# Substitutions at a nanobody interface with virB7

The target is the type IV secretion system putative lipoprotein virB7 from Prevotellaceae.

Target sequence: MKKITFLYTVIILLLTSCNSKKVYDKYSHTPISGWEKNDTLFFEVPKLADKGTYRPKLGLRINGAYPFMGLSLIVEQIIIPGDRTYIDTLNCNLIDKNGTAQGQGISYYQYNFPLHPIELQQGDSIVVRVRHDMKREILPGISDIGIQYTKH

Starting nanobody, numbered sequentially rather than by an antibody scheme: QVQLVESGGGLVQAGGSLRLSCAASGSDHDFIRMGWYRQAPGKQRELVAVIIDDVFTWYADSVEGRSTISSDNAKNTVYLQLSSLKPEDTAVYYCNALTYPSRSPGSFKTYWGQGTQVTVSS

The predicted pose of the binder on its target:
Amino acid sequence: MKKITFLYTVIILLLTSCNSKKVYDKYSHTPISGWEKNDTLFFEVPKLADKGTYRPKLGLRINGAYPFMGLSLIVEQIIIPGDRTYIDTLNCNLIDKNGTAQGQGISYYQYNFPLHPIELQQGDSIVVRVRHDMKREILPGISDIGIQYTKH
Amino acid sequence: QVQLVESGGGLVQAGGSLRLSCAASGSDHDFIRMGWYRQAPGKQRELVAVIIDDVFTWYADSVEGRSTISSDNAKNTVYLQLSSLKPEDTAVYYCNALTYPSRSPGSFKTYWGQGTQVTVSS
């Protein structure tokens, strides 16, 4: 009786765990000399196998050379073959007023920011473009930008 | 204001080739996606090919393997090379661009050319 109940609980937990599927996860380095405002990063999400609701996420790694408390990013998601394009200004709070980093890490800090969930069809491809929107033209201390797509 | 001007259409025999060109104007705009649509008589307009930032290309199944989209950023021009043309490729071909003013990167707009006729004789 208890063994059968435990088996059902394990099966239910496994089923709920399998509802989320990461279909894309890639990071891109920015130049050591600094990330230029007009230097757009590109991420090519291959044709999706399944339709559904996708939850994109932007990953950010900064190092100690980053001089600001916040970071403004422009994130563009272009869905092909349709005419859907989503443009988001992402305002990231990275370092608080006391100089304490809000990210995780020792040598650098990792942050994750959700992007707007989107409905996608089987066979859709996505191109993601990322650039900074800081007043400074050349932005030091950004180590990596990542894009992740998870199906829910 | 953005203007798109197509050229290179015409009459061609089946099995032949054509190169369509789309010249874009708008010096204060950033062009994000350039593409070609076509519309045959009595049919809905369909996407044929797309190029984004000279790195991503996409082709409809109907032209896969018979077409190449490319761009020349120095001339703000996008090309569609069509080969092994079939009578089914007969349509008006439209250039399309997704762009924004460089000073207002959040203001996306889609622009269309006037179209160029492609006629493939049997």
């Amino acid at each position: 009786m208890k063994k059968i109940t435990f088996l059902y609980t394990v099966i239910i937990l496994l089923l709920t765990s399998c509802n989320s599927k990461k279909v894309y996860d890639k990071y891109s380095h920015t130049p050591i000399s600094g990330w230029e405002k007009n230097d757009t990063l590109f991420f090519e999400v291959p044709k999706l196998a399944d339709k559904g609701t996708y939850r994109p996420k932007l990953g950010l790694r900064i190092n100690g050379a980053y001089p600001f408390m916040g970071l403004s990013l422009i994130v563009e998601q272009i869905i092909i073959p349709g005419d859907r394009t989503y443009i988001d200004t992402l305002n990231c709070n990275l370092i608080d007023k006391n100089g304490t980093a809000q990210g995780q890490g020792i040598s650098y800090y990792q942050y994750n920011f959700p992007l707007h969930p989107i409905e996608l069809q089987q066979g859709d491809s996505i191109v993601v473009r990322v650039r900074h929107d800081m007043k400074r033209e050349i932005l030091p201390g950004i180590s990596d930008i990542g894009i992740q797509y998870t199906k829910h | 204001q953005v203007q798109l001007v197509e050229s290179g259409g015409g009459l061609v025999q089946a099995g032949g080739s054509l190169r369509l060109s789309c010249a874009a104007s708008g010096s204060d705009h950033d062009f994000i996606r350039m593409g070609w649509y076509r519309q045959a008589p009595g049919k809905q307009r369909e996407l044929v090919a797309v190029i984004i930032d000279d790195v991503f290309t996409w082709y409809a199944d109907s032209v896969e393997g018979r077409s190449t989209i490319s761009s020349d950023n120095a001339k703000n021009t996008v090309y569609l090379q069509l080969s092994s043309l079939k009578p089914e490729d007969t349509a008006v071909y439209y250039c399309n661009a997704l762009t924004y003013p460089s000073r207002s990167p959040g203001s996306f707009k889609t622009y269309w050319g006037q179209g160029t006729q492609v006629t493939v004789s049997s």

All structures and binding outcomes here are computed predictions, not measurements.

## CDR1 and its neighbours at the interface

The first variant is p.Asp30Phe + p.Ile32Arg + p.Leu98Phe. In the binder's CDR1, Asp30 has no stable contact and Ile32 rests against target Ile78 and Arg129, while CDR3 Leu98 meets target Thr85. Modelling suggests that the binder loses much of its affinity, so the starting design remains the parent sequence. No reliable binding mode emerges. An arginine beside target Arg129 could be repelled, but its effect cannot be separated from that of the added rings.

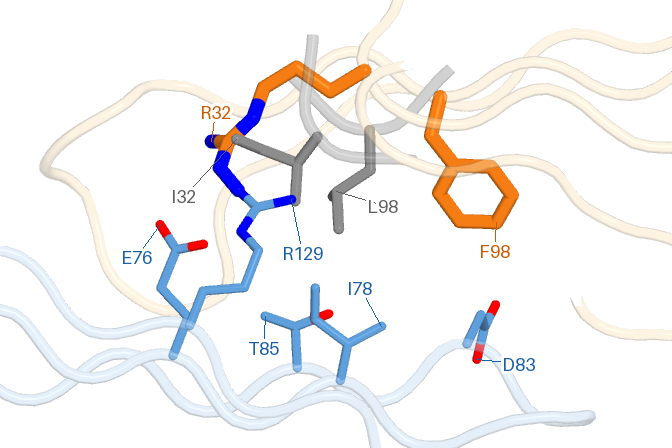
The p.Ile32Arg + p.Leu98Phe sites near target Ile78, Thr85 and Arg129, with old side chains gray, new ones orange and target residues blue. These views use one predicted model apiece and draw its polar contacts as dashes; the description keeps to bonds found in a majority of the models.

In p.Arg33His + p.Trp58Phe, the binder gives up CDR1 Arg33, which forms a salt bridge with target Asp83, and CDR2 Trp58, which covers target Ile80 and Pro81. Predicted binding is greatly worsened, and the variant is dropped. It cannot be placed on the target with confidence. Histidine is short and mostly uncharged, and phenylalanine offers less surface than tryptophan, so either substitution may contribute.

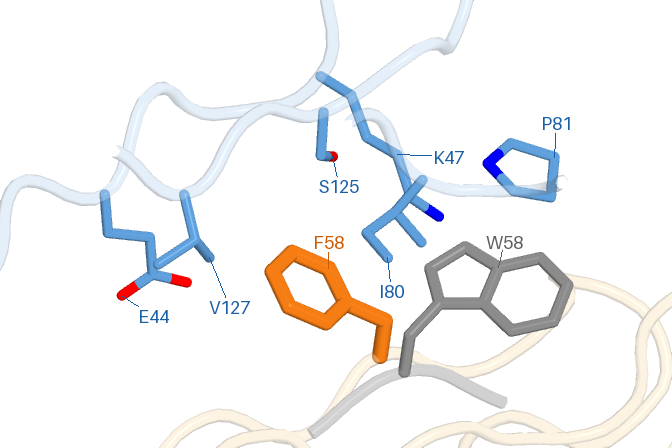
The p.Trp58Phe substitution with target Ile80 and Pro81.

The variant p.Ile32Leu + p.Tyr100Phe alters the CDR1 contact with target Ile78 and Arg129, along with CDR3 Tyr100, which hydrogen-bonds to target Arg131. Computed affinity falls relative to the parent sequence, which is kept. Binder Leu32 retains the same partners, while Phe100 lies against target Ile87 without the hydrogen bond. Binder Arg33 trades its salt bridge for a bond to the target Gly82 backbone, and binder Leu98 leaves target Thr85. These losses may outweigh a new salt bridge between binder Asp61 and target Lys47.

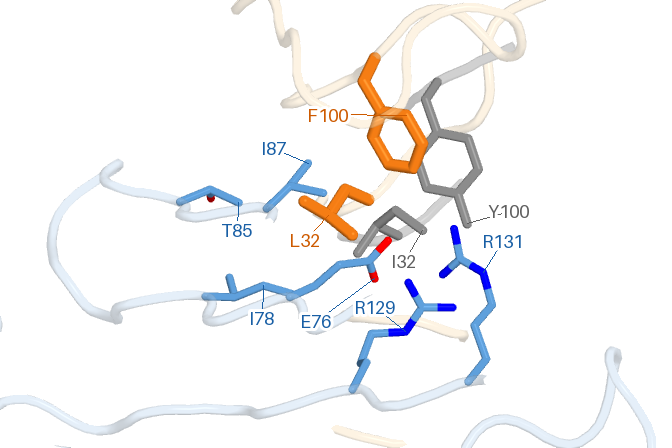
The p.Ile32Leu + p.Tyr100Phe substitutions with target Ile78, Ile87, Arg129 and Arg131.

## CDR3 and the CDR2 aromatic residues

The substitutions p.Tyr100Phe + p.Pro105Ala + p.Phe108Tyr all fall in CDR3. Beforehand, Tyr100 bonds to target Arg131, Pro105 touches target Ile74, and Phe108 lies across target Glu76, Thr85 and Ile87. The variant is predicted to perform better than the parent sequence and replaces it. Binder Tyr108 hydrogen-bonds to target Glu76 and Arg131 while staying against Ile87. Binder Phe100 leans on target Arg131, and Ala105 has no lasting contact. The new polar bonds are a plausible cause, though this variant does not isolate them.

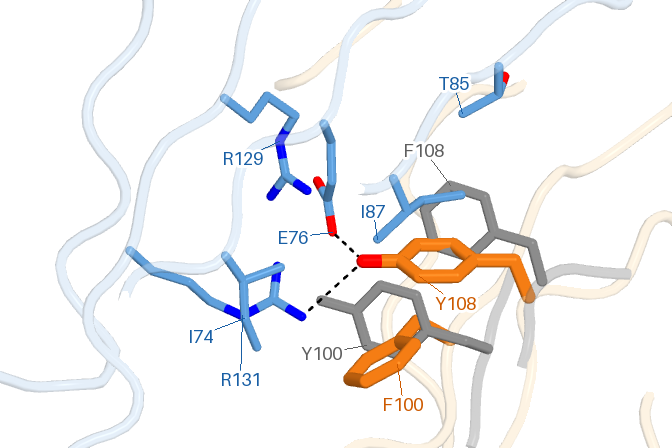
The p.Tyr100Phe + p.Phe108Tyr substitutions with target Glu76, Ile87 and Arg131.

On its own, p.Tyr108Phe removes the hydroxyl that bonds to target Glu76 and Arg131. The predicted effect is unfavorable, and Tyr108 stays. Binder Phe108 contacts target Thr85 and Ile87, and binder Phe100 gains contact with target Glu76 and Ile87. Neither ring can hydrogen-bond, which suggests that target Glu76 is better served by a polar partner than by packing alone.

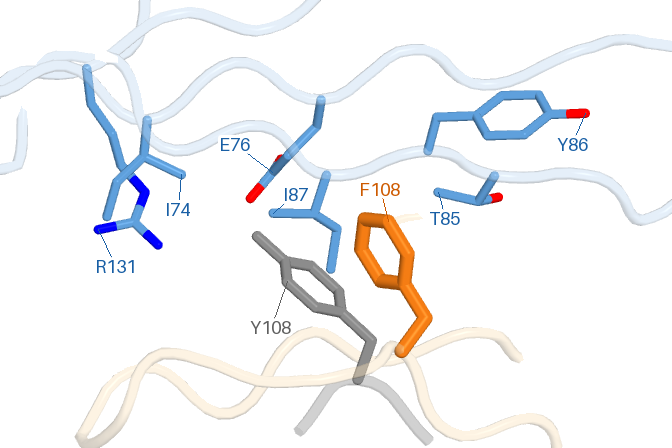
The p.Tyr108Phe substitution with target Glu76, Thr85, Ile87 and Arg131.

Next, p.Trp58Asp + p.Tyr108His replaces the CDR2 ring over target Ile80 and Pro81 and the CDR3 ring bonded to target Glu76 and Arg131. Modelling indicates a large loss of affinity, leaving the parent sequence unchanged. No dependable complex is obtained. Aspartate probably suits the nonpolar patch poorly, and histidine may be too short to reproduce the tyrosine's bonds.

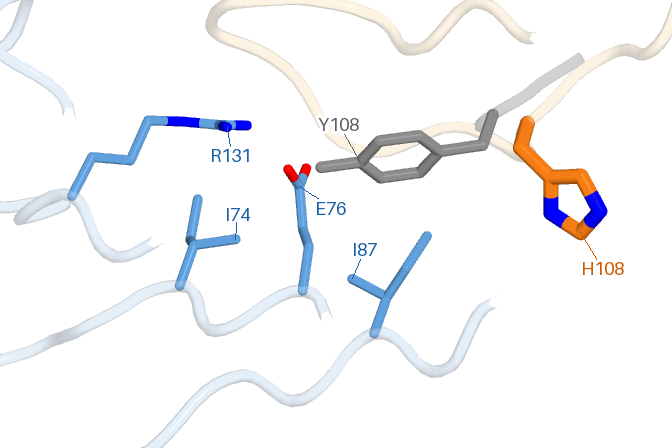
The p.Tyr108His substitution with target Glu76, Ile87 and Arg131.

In p.Phe56Met + p.Phe100Leu, the outgoing residues are CDR2 Phe56, nestled among target Phe42, Glu44, Ile80 and Val127, and CDR3 Phe100, beside target Arg131. Modelled binding is sharply worsened, and neither substitution is retained. The binder's placement becomes uncertain. Both replacements are hydrophobic, so ring shape may matter at one or both positions.

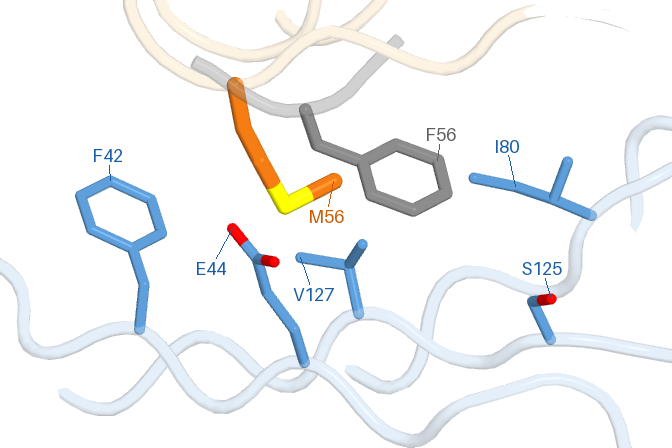
The p.Phe56Met substitution with target Phe42, Glu44, Ile80 and Val127.

## CDR3 near target Ile74, Glu76 and Arg131

The variant p.Phe100Tyr + p.Ala105Pro restores two starting residues, replacing Phe100, which rests on target Arg131, and Ala105, which has no regular partner. Predicted affinity rises, making this the parent sequence; it differs from the start only by p.Phe108Tyr. Binder Tyr100 still rests on target Arg131, which Pro105 only grazes. The contacts do not explain the gain, although proline may stiffen the loop.

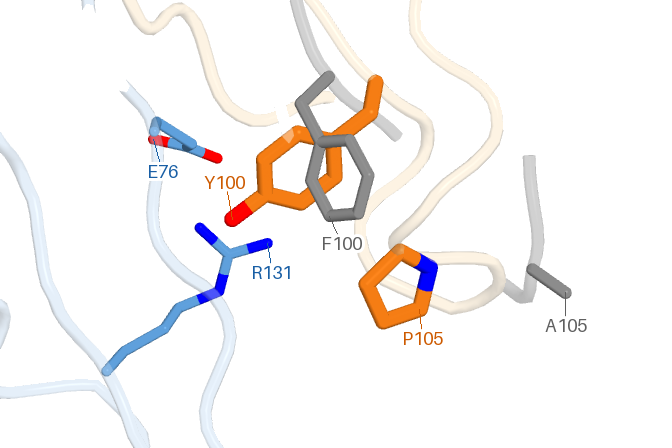
The p.Phe100Tyr + p.Ala105Pro substitutions with target Glu76 and Arg131.

The pair p.Ser104Asn + p.Gly106Leu changes CDR3 residues that make no persistent contact with the target. This variant is expected to outperform the parent sequence, and both substitutions are carried forward. Binder Asn104 remains without a partner, but Leu106 reaches target Ile74, and the binder's Pro105 gains a backbone hydrogen bond with target Arg131. Added nonpolar contact and a better seated loop may both help, though neither substitution is tested alone.

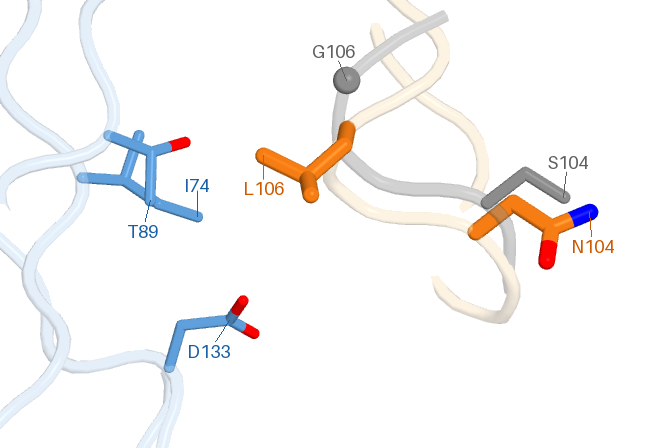
The p.Ser104Asn + p.Gly106Leu substitutions with target Ile74, Thr89 and Asp133.

With p.Tyr100Glu + p.Tyr108Asp, acids replace binder Tyr100, on target Arg131, and binder Tyr108, which engages target Glu76, Ile87 and Arg131. The computed effect is strongly unfavorable, and the tyrosines stay. Binder Glu100 forms salt bridges with target Arg129 and Arg131, and binder Asp108 still touches target Ile87, but both acids lie near target Glu76. The binder shifts, losing the contacts just gained by its Pro105 and Leu106. Charge repulsion and lost aromatic surface probably outweigh the salt bridges.

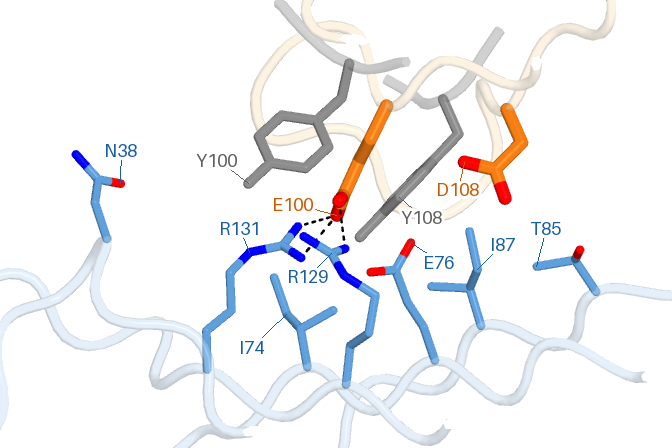
The p.Tyr100Glu + p.Tyr108Asp substitutions with target Glu76, Ile87, Arg129 and Arg131.

## CDR1 and CDR2 near target Ile80 and Asp83

The variant p.Arg33Lys + p.Phe56Thr changes the binder's salt bridge to target Asp83 and its ring among target Phe42, Glu44, Ile80, Ser125 and Val127. Predicted affinity falls steeply, so the parent sequence stands. Binder Lys33 only brushes target Ile78, Gly82 and Asp83. Binder Thr56 hydrogen-bonds to target Glu44 and still meets Val127, but neither it nor binder Val50 now covers target Ile80. The new bond seems a poor exchange for the lost packing.

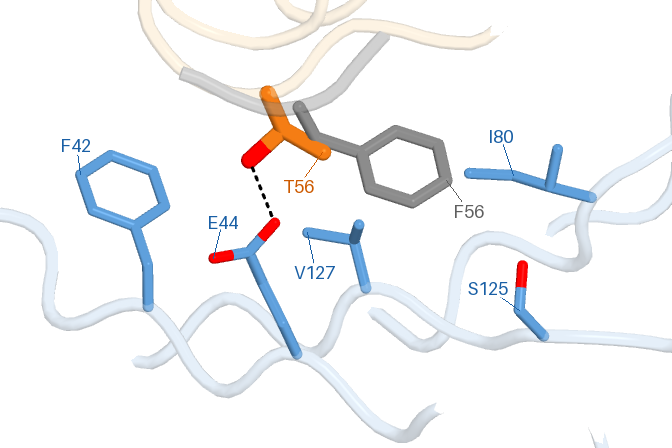
The p.Phe56Thr substitution with target Phe42, Glu44, Ile80 and Val127.

Taken alone, p.Arg33Lys swaps the partner of target Asp83 for another positive residue. The variant is predicted to perform about on par with the parent sequence, which keeps Arg33. Lysine preserves the salt bridge, so either cation appears to serve. This points to p.Phe56Thr, alone or in combination with the lysine, as the source of the preceding loss.

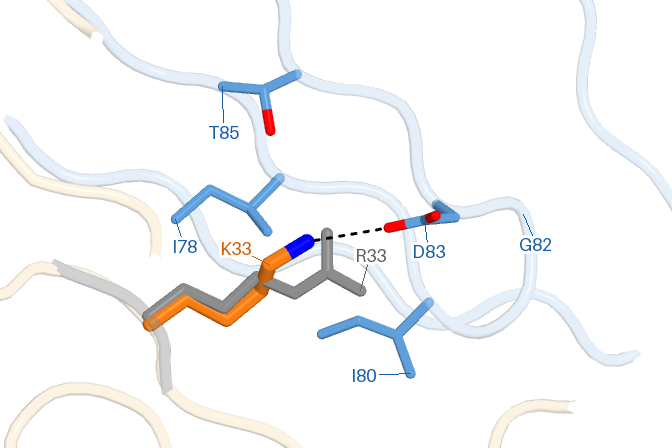
The p.Arg33Lys substitution with target Ile78, Gly82 and Asp83.

## CDR3 and CDR2 along the target strands

The substitution p.Tyr108Trp enlarges the CDR3 ring that bonds to target Glu76 and Arg131 and lies against Ile87. Its predicted effect is favorable, and Trp108 enters the parent sequence. The tryptophan covers target Thr85 and Ile87, while binder Tyr100 takes over the hydrogen bond to target Glu76 and also meets Ile87. Binder Tyr100 and Pro105 give up contacts with target Arg131, and binder Leu106 leaves target Ile74. The likely advantage is a broader ring on the strand while target Glu76 keeps a polar partner.

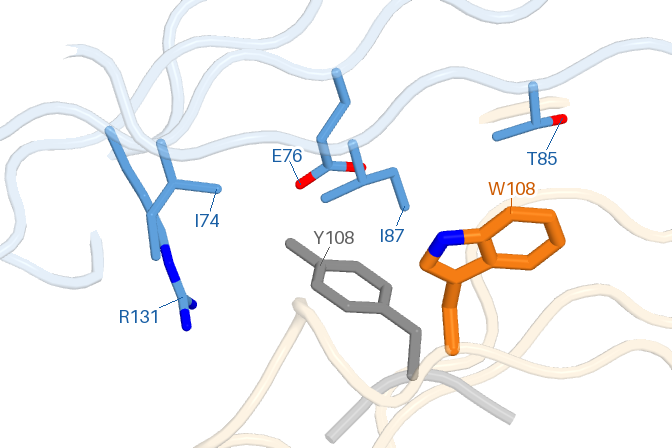
The p.Tyr108Trp substitution with target Glu76, Thr85, Ile87 and Arg131.

In p.Asp53Thr + p.Leu98Phe, the binder exchanges CDR2 Asp53, which touches target Phe42 and forms a salt bridge with target Arg129, and CDR3 Leu98, on target Thr85. Modelling suggests that much affinity is lost, and the variant is set aside. Binder Thr53 scarcely reaches the former partners. Binder Phe98 contacts target Thr85 and Ile87, while binder Trp108 loses that threonine. The missing charge pair, competition between rings, or both may be responsible, despite a new salt bridge from binder Asp30 to target Arg131.

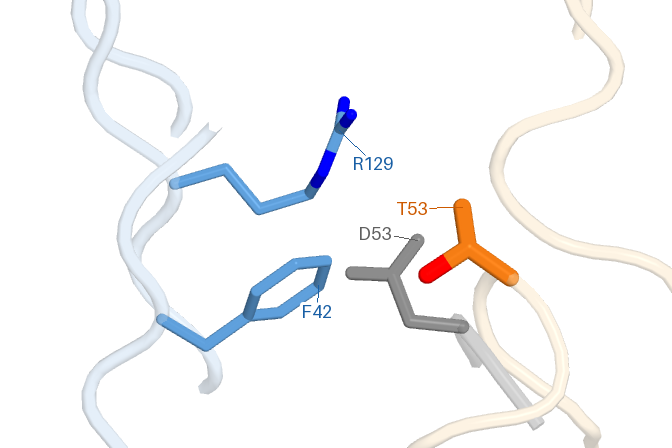
The p.Asp53Thr substitution with target Phe42 and Arg129.

The CDR3 variant p.Ser102Arg + p.Trp108Leu replaces Ser102, joined to target Arg131 by a backbone hydrogen bond, and Trp108, over target Thr85 and Ile87. Predicted binding is much worsened, and the parent sequence is retained. Binder Arg102 finds no stable partner, while Leu108 touches the same residues as the tryptophan. The binder also loses its salt bridge to target Asp83, its Val50 contact with target Ile80 and its Tyr100 contact with target Ile87. Either substitution may loosen the wider interface.

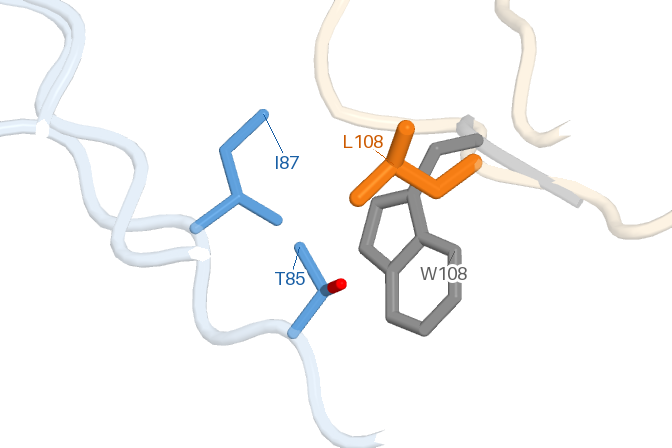
The p.Trp108Leu substitution with target Thr85 and Ile87.

The substitution p.Ile52Arg changes a CDR2 residue seated among target Ile78, Ile80 and Val127. Computed affinity falls far below that of the parent sequence, which keeps Ile52. No convincing bound arrangement is found. A long, charged side chain probably cannot be accommodated on this nonpolar patch.

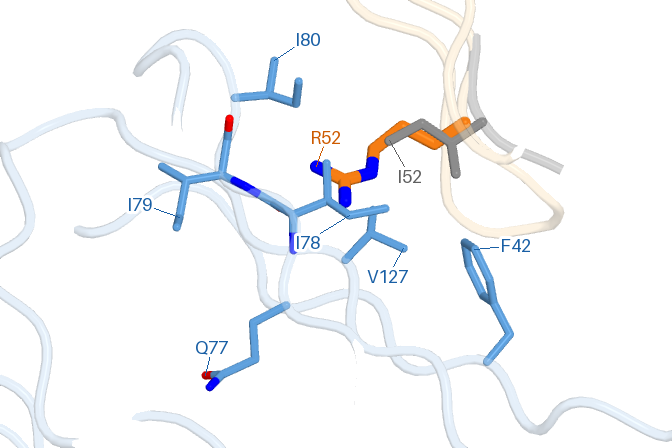
The p.Ile52Arg variant laid onto the earlier design's pose, with target Ile78, Ile80 and Val127.

## The complete interface

The best design is the starting nanobody with p.Ser104Asn + p.Gly106Leu + p.Phe108Trp. It is predicted to bind far better than the start, and its interface is modelled with confidence.

Final sequence: QVQLVESGGGLVQAGGSLRLSCAASGSDHDFIRMGWYRQAPGKQRELVAVIIDDVFTWYADSVEGRSTISSDNAKNTVYLQLSSLKPEDTAVYYCNALTYPSRNPLSWKTYWGQGTQVTVSS

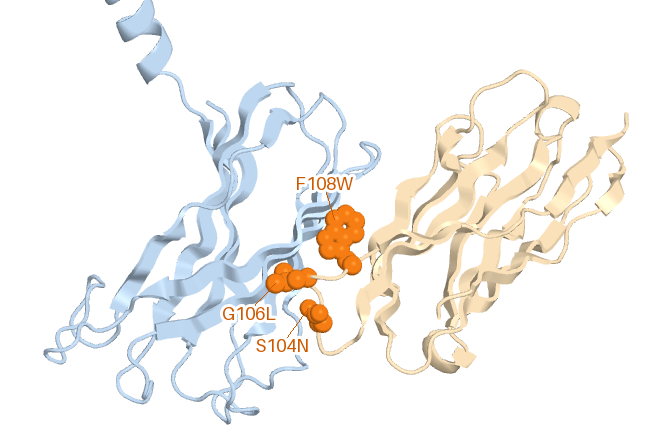
The whole final complex, with the target pale blue, the binder pale orange and side chains that differ from the start as orange spheres.

The predictions favor a binder that covers target Ile78, Ile80, Pro81 and Val127 with nonpolar side chains. Binder Ile52, Phe56 and Trp58 supply this cover, supported by Leu47 and Val50. Complementary charges flank it: arginine or lysine at binder position 33 faces target Asp83, and binder Asp53 faces target Arg129.

In CDR3, the predictions favor a large aromatic residue at position 108, with tryptophan ahead of tyrosine and tyrosine ahead of phenylalanine, together with a hydrogen-bond donor for target Glu76. In the final model, binder Tyr100 fills that role and also bonds to target Arg129. Binder Leu98 meets target Thr85, binder Ser102 and Pro105 engage target Arg131, and binder Leu106 lies on target Ile87 and Asp88, although contacts at the loop tip vary between models.

The predictions argue against arginine at binder position 52. Less certainly, because these substitutions come in combinations, they also disfavor arginine at 32, phenylalanine at 98, removal of the acid at 53, new acids beside target Glu76, and smaller or nonaromatic replacements for the rings at binder positions 56, 58, 100 and 108.